# Side-chain swaps in a nanobody against a DUF6869 protein

The target is a DUF6869 domain-containing protein from Sphingomonadaceae.

Target sequence: MDTSHEKIAADWIIYARSTRLSSDDEHERGWVLYELARSNPEVAWQVISKLVNSYAEADLFSDDETEAKAVLSNLAAGPFEELLAEHGPVFIERLEAAARQDRRLFWTLGCIWKNSMTDEIWSRVHAAAGRISR

Starting nanobody, numbered sequentially rather than by an antibody scheme: QVQLVETGGGLVQPGGSLKLSCAASGSTVSNYLMGWYRQAPGKQRELVATMFPNGITFSEDSVKGRFTISRDNAKNTVYLQMNSLKPEDTAVYYCNAVRLGRDLRQYWGQGTQVTVSS

Predicted starting complex, target first:
């Protein structure tokens, strides 16, 4: 069903995990998600969501160095920021709803920077993440 | 590379307050996932509170409303304000810094003892 989305997500994991074992070809395939964040944002959103759902909550809220932390923090500071910077108004309400229900998404949002987002979008992203920590 | 030094622990009566400090050197705390953990005798080390790089915070349910994590970037220091302390808060408290990304690495302080007893 999501065969191309699964491939894009798998390529991101290989690119973004904490080791430098990736080949030049794997680096190039990892960049696909960056490009999609600008050019095909609905696919990017779905792949980002799939990546967040790939890990257990315990992999993020622990004292261990985990693949989840490496993959999701790079996702946050990369394609996810790009998606919100370029298409924030389209996704912000979905992001707010999902963050209330998923501590893994909350964790990922804690690693997002403002970048070129409007003040409105940034304020809502930051507030959405903060609701769980209150 | 990153060195973390906790201070502010001590002996306090139930209902009292303490403020722990974690001074960092070697890198800027705002670039890291900063955390306070605690380990009571005979127990596993557990997360208490987190300061995310973008300033968002998280607190464990058992300390929510009583403990507040904060950050002073100018002093390169993270704090844990602990109010309404209970005997079950007795533990060694550790500061943790995680450099996120592809070269993920974490650093620990030596810990500071907090003892809550009458």
């Amino acid at each position: 069903m999501d065969t191309s989305h699964e491939k894009i997500a798998a390529d991101w994991i290989i690119y973004a995990r904490s080791t430098r074992l990736s080949s030049d070809d794997e680096h190039e395939r990892g960049w696909v998600l960056y490009e999609l964040a600008r050019s095909n944002p609905e696919v990017a959103w779905q792949v980002i969501s799939k990546l967040v759902n790939s890990y257990a909550e315990a992999d993020l809220f622990s004292d261990d160095e985990t693949e989840a932390k490496a993959v999701l923090s790079n996702l946050a500071a990369g394609p996810f920021e790009e998606l919100l910077a370029e298409h924030g108004p389209v996704f912000i309400e979905r992001l707010e709803a999902a963050a209330r229900q998923d501590r893994r998404l909350f964790w990922t949002l804690g690693c997002i920077w403002k970048n070129s987002m409007t003040d409105e979008i940034w304020s809502r992203v930051h507030a959405a993440a903060g609701r769980i920590s209150r | 590379q990153v060195q973390l030094v906790e201070t502010g622990g001590g002996l306090v009566q139930p209902g009292g307050s303490l403020k722990l400090s974690c001074a960092a050197s070697g890198s800027t705390v705002s670039n890291y996932l900063m955390g306070w953990y605690r380990q009571a005798p005979g127990k596993q080390r557990e997360l208490v509170a987190t300061m995310f790089p973008n300033g968002i915070t998280f607190s464990e349910d058992s300390v929510k409303g009583r403990f507040t994590i904060s950050r002073d970037n100018a002093k390169n220091t993270v704090y844990l304000q602990m109010n309404s302390l209970k005997p079950e808060d007795t533990a060694v408290y550790y500061c943790n810094a995680v450099r996120l990304g592809r070269d993920l690495r974490q650093y620990w302080g030596q810990g500071t003892q907090v003892t809550v007893s009458s």

Every verdict on binding here is calculated from a predicted complex, so structures and outcomes alike are computed, not measured.

## 1. G101S

The first swap is G101S, and predicted binding worsens sharply. In the starting design, Gly101 of the binder's CDR3 loop makes a backbone hydrogen bond to Ser73, on a target helix. With serine there, the nanobody cannot be placed reliably on the target. Glycine has no side chain and adopts backbone angles that other residues find costly, so the loop may need that freedom. The starting design remains the incumbent, meaning the best design so far.

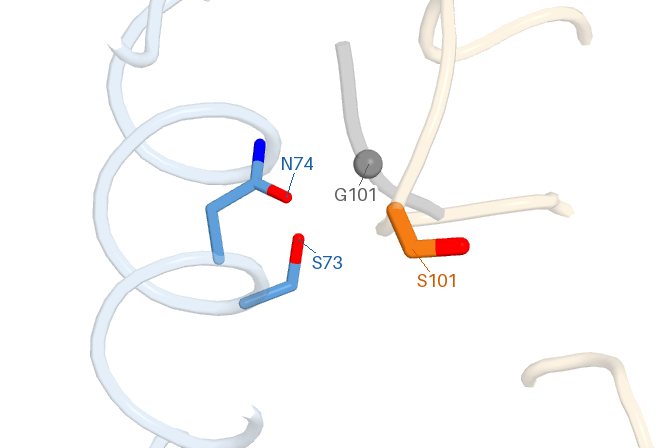
G101S laid onto the earlier pose, with the old residue gray, the new one orange, and target Ser73 and Asn74 blue. Each close-up shows one of several predicted models, with close polar atoms joined by dashes; the description keeps to bonds found in a majority of the models.

## 2. F58Y

The prediction for F58Y is affinity-enhancing. The binder's Phe58, in CDR2, rests against target Phe61, Arg103 and Phe106. Tyrosine keeps this packing and adds a hydrogen bond to Arg103, although elsewhere the binder's Arg102 loses its hydrogen bond to the backbone of target Tyr15. A ring with a polar tip plausibly suits a patch that mixes aromatic and charged residues. This candidate becomes the incumbent.

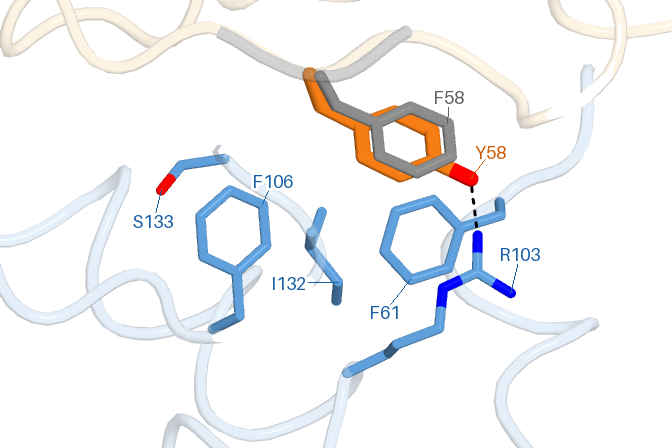
F58Y with target Phe61, Arg103 and Phe106.

## 3. L100I

The L100I candidate is predicted to bind far more weakly than the incumbent. Leu100 of CDR3 lies against target Ser73 and Cys111 in the incumbent, whereas isoleucine reaches only Ser73. The two side chains are equal in size, but isoleucine branches closer to the backbone. Shape therefore seems to matter here, beyond hydrophobicity alone. Leucine stays.

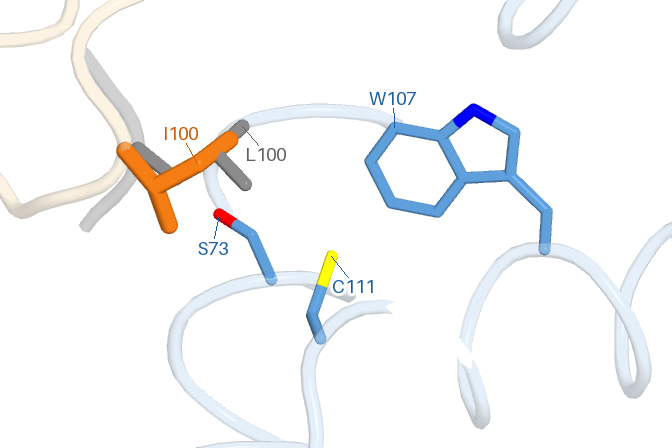
L100I with target Ser73, Trp107 and Cys111.

## 4. G101L

With G101L, modelled binding worsens greatly. The incumbent's Gly101 bonds through its backbone to target Ser73, but the leucine candidate yields no dependable arrangement from which to read new contacts. A small polar residue and a larger hydrophobic one have now fared alike, which suggests that losing glycine is itself the problem. The swap is dropped.

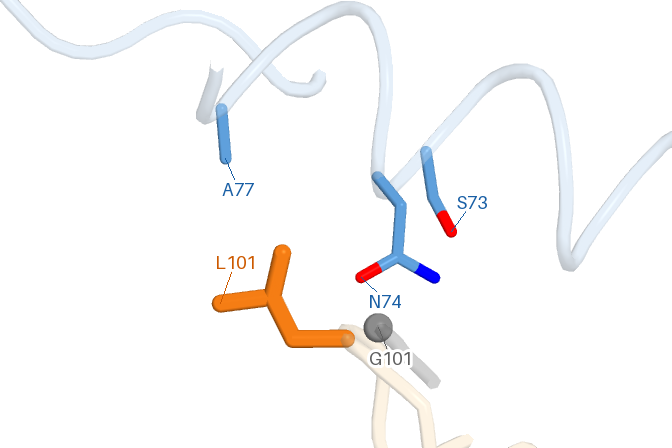
G101L with target Ser73, Asn74 and Ala77.

## 5. V98L

V98L is computed to be affinity-enhancing. The binder's Val98, in CDR3, has no consistent contact with the target, while the longer leucine just grazes target Glu65 and Lys69. It may fill a little space beside the hydrocarbon stems of those charged residues, or help support its own loop, but such light contact does not fully explain the gain. The incumbent now carries F58Y/V98L.

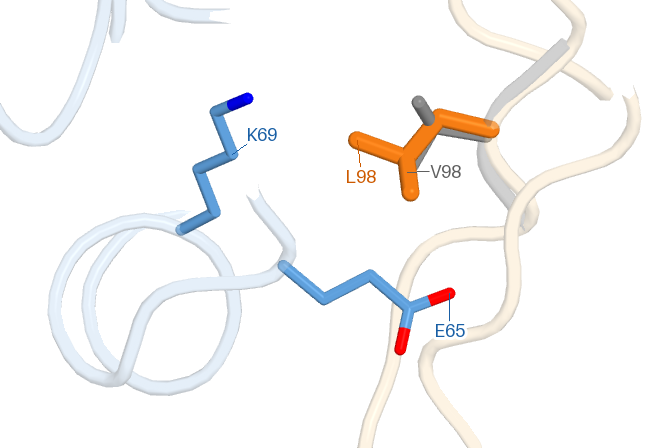
V98L with target Glu65 and Lys69.

## 6. F52D

The swap here is F52D, and predicted binding falls steeply. Phe52 of CDR2 sits against Phe106, Trp107 and Gly110 on a target helix, where the glycine leaves room for a ring near its aromatic neighbours. With aspartate, no convincing complex emerges. The likely reason is that a short, charged side chain cannot cover this nonpolar surface and is costly to strip of water. Phenylalanine is retained.

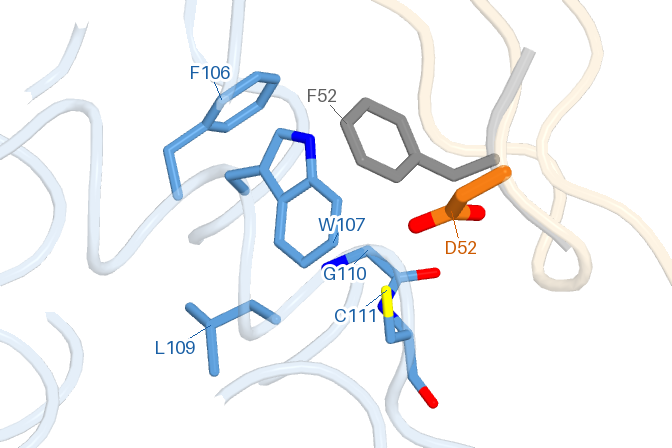
F52D laid onto the earlier pose, with target Phe106, Trp107 and Gly110.

## 7. P53Y

For P53Y, the predicted effect is strongly affinity-reducing. Pro53 of CDR2 leans on target Trp113. Tyrosine keeps that contact, also meets target Cys111, and hydrogen-bonds to its backbone. Elsewhere, the binder's Glu60 gains a salt bridge to target Arg103, while its Gly101 loses the backbone hydrogen bond that it makes to target Asn74 in the incumbent.

These contacts do not readily account for so large a loss. Proline's rigid ring may hold CDR2 in shape, or tyrosine's bulk may shift the whole fit. Added contacts do not guarantee a better design, and proline stays.

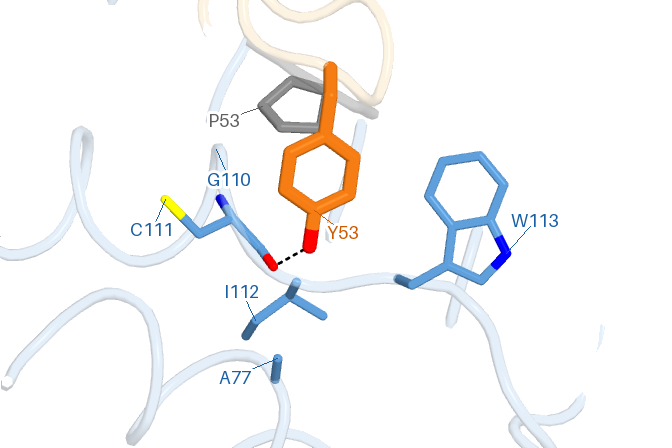
P53Y with target Gly110, Cys111 and Trp113.

## 8. D103E

D103E comes out as affinity-neutral in the prediction. The binder's Asp103, in CDR3, makes no lasting contact with the target. Glutamate carries the same charge one carbon farther out and reaches target Thr19. Touching this loop residue apparently adds little, and the incumbent keeps aspartate.

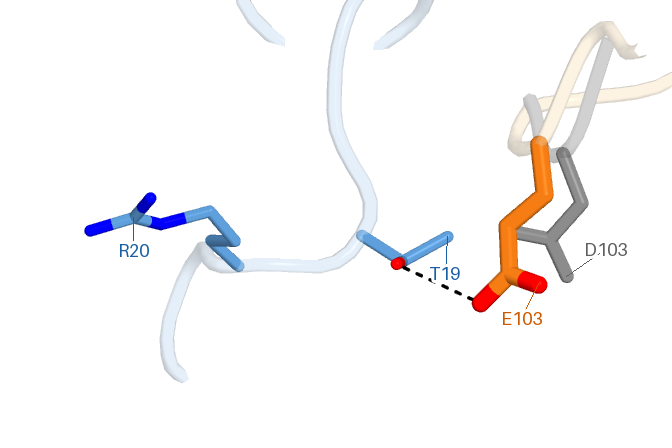
D103E with target Thr19 and Arg20.

## 9. L104H

The L104H candidate is expected to bind much more weakly than the incumbent. Leu104 of CDR3 nestles among target Glu65, Lys69 and Ala70, and with histidine the nanobody's position becomes uncertain. Although glutamate and lysine end in charges, their carbon stems can form a nonpolar seat together with alanine. A flat, polar ring probably fits that seat less well than leucine does. The swap is set aside.

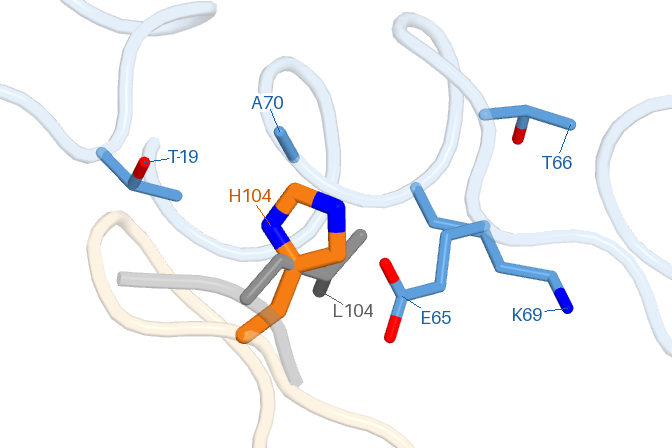
L104H with target Glu65, Lys69 and Ala70.

## 10. N54L

With N54L, computed binding worsens severely. Asn54 of CDR2 hydrogen-bonds to the target backbone at Leu109, Gly110 and Ile112, where a helix ends. It also lies against target Gly110 and Trp122, and its own backbone bonds to target His126. The leucine candidate has no trustworthy bound structure.

Helix ends expose backbone groups that need partners. Leucine is close to asparagine in size, but its side chain cannot form hydrogen bonds and would presumably leave those groups unsatisfied. Asparagine stays.

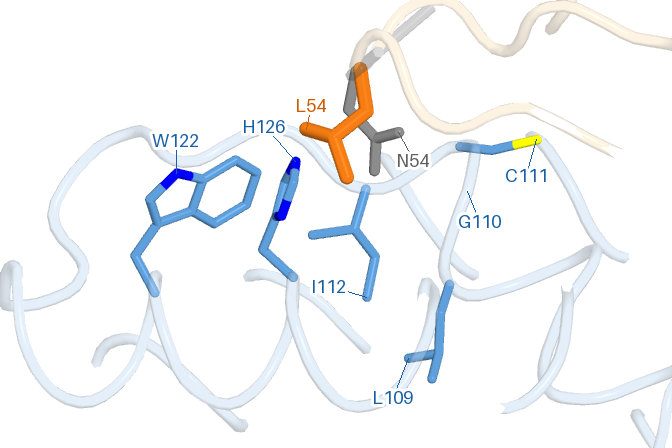
N54L with target Leu109, Gly110, Ile112, Trp122 and His126.

## 11. N54W

The prediction for N54W is heavily affinity-reducing. The binder again gives up the amide that bonds to the backbone of target Leu109, Gly110 and Ile112, and again no reliable complex results. Tryptophan can donate a hydrogen bond, but from a large, rigid ring. Together with N54L, this suggests that the site needs a side chain both compact and polar. The incumbent is unchanged.

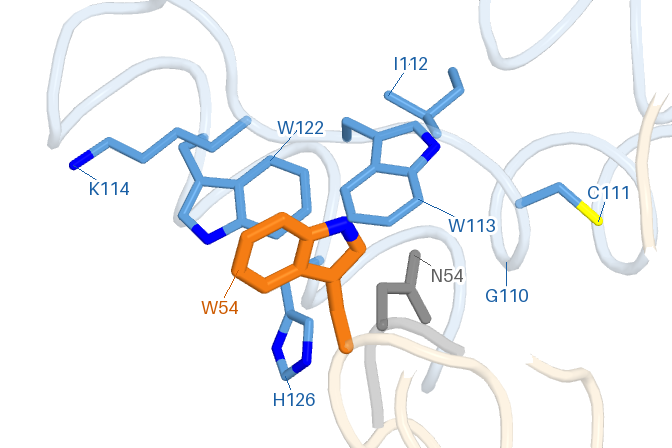
N54W with target Gly110, Ile112, Trp122 and His126.

## 12. Y58T

Modelled binding of the Y58T candidate is far weaker than that of the incumbent. The binder's Tyr58 spans target Phe61, Arg103 and Phe106 and hydrogen-bonds to Arg103. With threonine, the prediction settles on no clear binding mode. Threonine also has a hydroxyl, but on a short side chain without a ring, so it probably cannot reach across this patch. Tyrosine is kept.

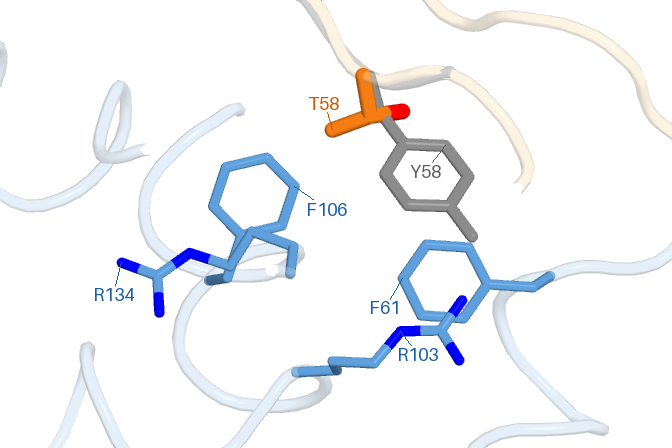
Y58T laid onto the earlier pose, with target Phe61, Arg103 and Phe106.

## 13. G101E

For G101E, predicted binding worsens. The incumbent's Gly101 makes backbone hydrogen bonds to target Ser73 and Asn74, whereas glutamate loses them and merely brushes Asn74. The setback is milder than with serine or leucine, so side-chain size alone cannot explain the series, although those swaps were made in earlier incumbents. All three fit the idea that glycine best lets this stretch of backbone approach the target helix. Glycine stays.

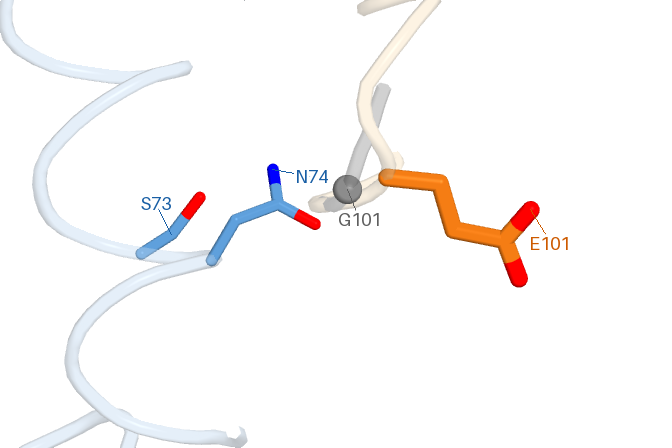
G101E with target Ser73 and Asn74.

## 14. Y58F

Y58F is computed to be roughly affinity-neutral. Returning the binder's position 58 to phenylalanine preserves the packing with target Phe61, Arg103 and Phe106 and removes the hydrogen bond to Arg103.

This tempers the lesson of candidate 2, where adding the hydroxyl helps. Leu98 is now present, but the contacts do not explain the difference. Read alongside Y58T, the result suggests that the ring does most of the work and the hydroxyl's benefit depends on context. The incumbent keeps tyrosine.

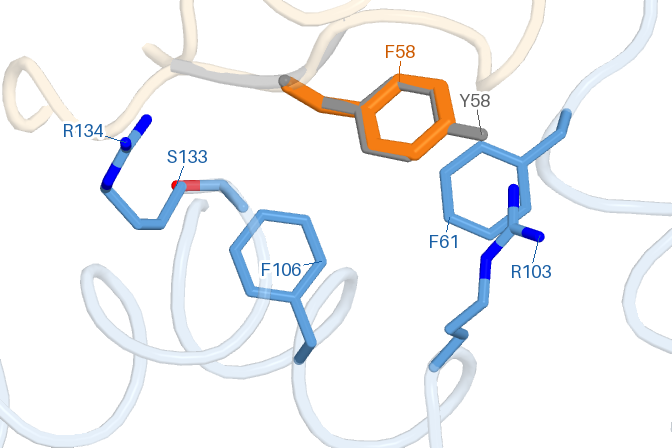
Y58F with target Phe61, Arg103 and Phe106.

## 15. R102G

The R102G candidate falls far below the incumbent in predicted binding. Arg102 of CDR3 lies along target Tyr15 and Ala16. Glycine gives up that packing and makes a backbone hydrogen bond to target Asn74, while the binder's Asp103 gains contact and a salt bridge with target Arg20. The new interactions evidently do not compensate. Arginine's long side chain may provide useful surface, and a second glycine beside Gly101 may leave the loop too flexible. Arginine is retained.

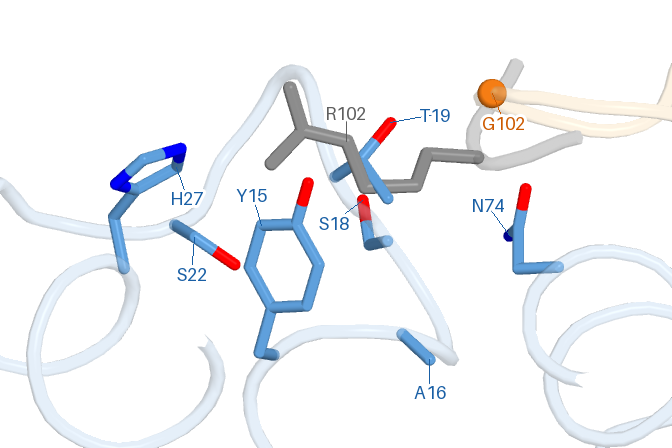
R102G with target Tyr15, Ala16 and Asn74.

## 16. D103N

With D103N, predicted binding holds about level. The binder's Asp103 has no regular partner on the target, and asparagine only skims target Thr19. Neither removing the charge here nor lengthening the side chain in D103E makes much difference, so this position seems to contribute little. The swap is not carried forward.

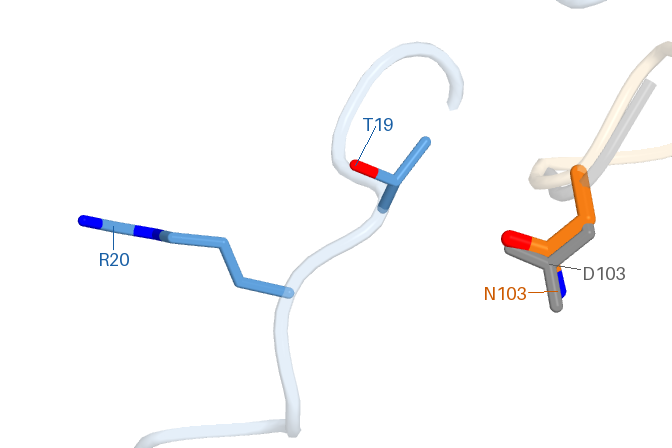
D103N with target Thr19 and Arg20.

## The resulting design

The best design overall is candidate 5, which carries F58Y/V98L. It is predicted to bind far better than the starting nanobody, and its interface is modelled with confidence.

Final sequence: QVQLVETGGGLVQPGGSLKLSCAASGSTVSNYLMGWYRQAPGKQRELVATMFPNGITYSEDSVKGRFTISRDNAKNTVYLQMNSLKPEDTAVYYCNALRLGRDLRQYWGQGTQVTVSS

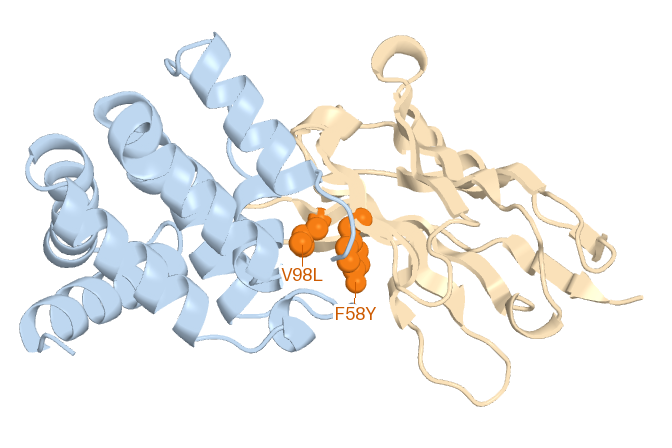
The whole final complex, with the target pale blue, the binder pale orange and the F58Y/V98L side chains as orange spheres.

## What this target wants from a binder

In CDR2, the predictions favor aromatic rings: Phe52 against target Phe106 and Trp107, and tyrosine or phenylalanine at 58 against target Phe61, Arg103 and Phe106. Between them, they favor a rigid Pro53 beside target Trp113 and a compact, polar Asn54 that bonds to the backbone at the helix end.

In CDR3, they favor leucine at 98, 100 and 104, glycine at 101 next to target Ser73 and Asn74, and the long Arg102 over target Tyr15 and Ala16. Binder position 103 accepts aspartate, glutamate or asparagine. The binder's Tyr37, Arg45, Gln106 and Trp108 also engage the target loop around Asp63, although no swap tests them.

The changes to avoid, by these predictions, are trading the aromatic rings for short polar side chains, putting bulky or hydrophobic residues in place of Pro53 or Asn54, replacing Gly101, and removing the side chain at 102. Even isoleucine at 100 or histidine at 104 is costly. The predictions favor preserving the existing fit and extending it modestly, by a hydroxyl or a single carbon.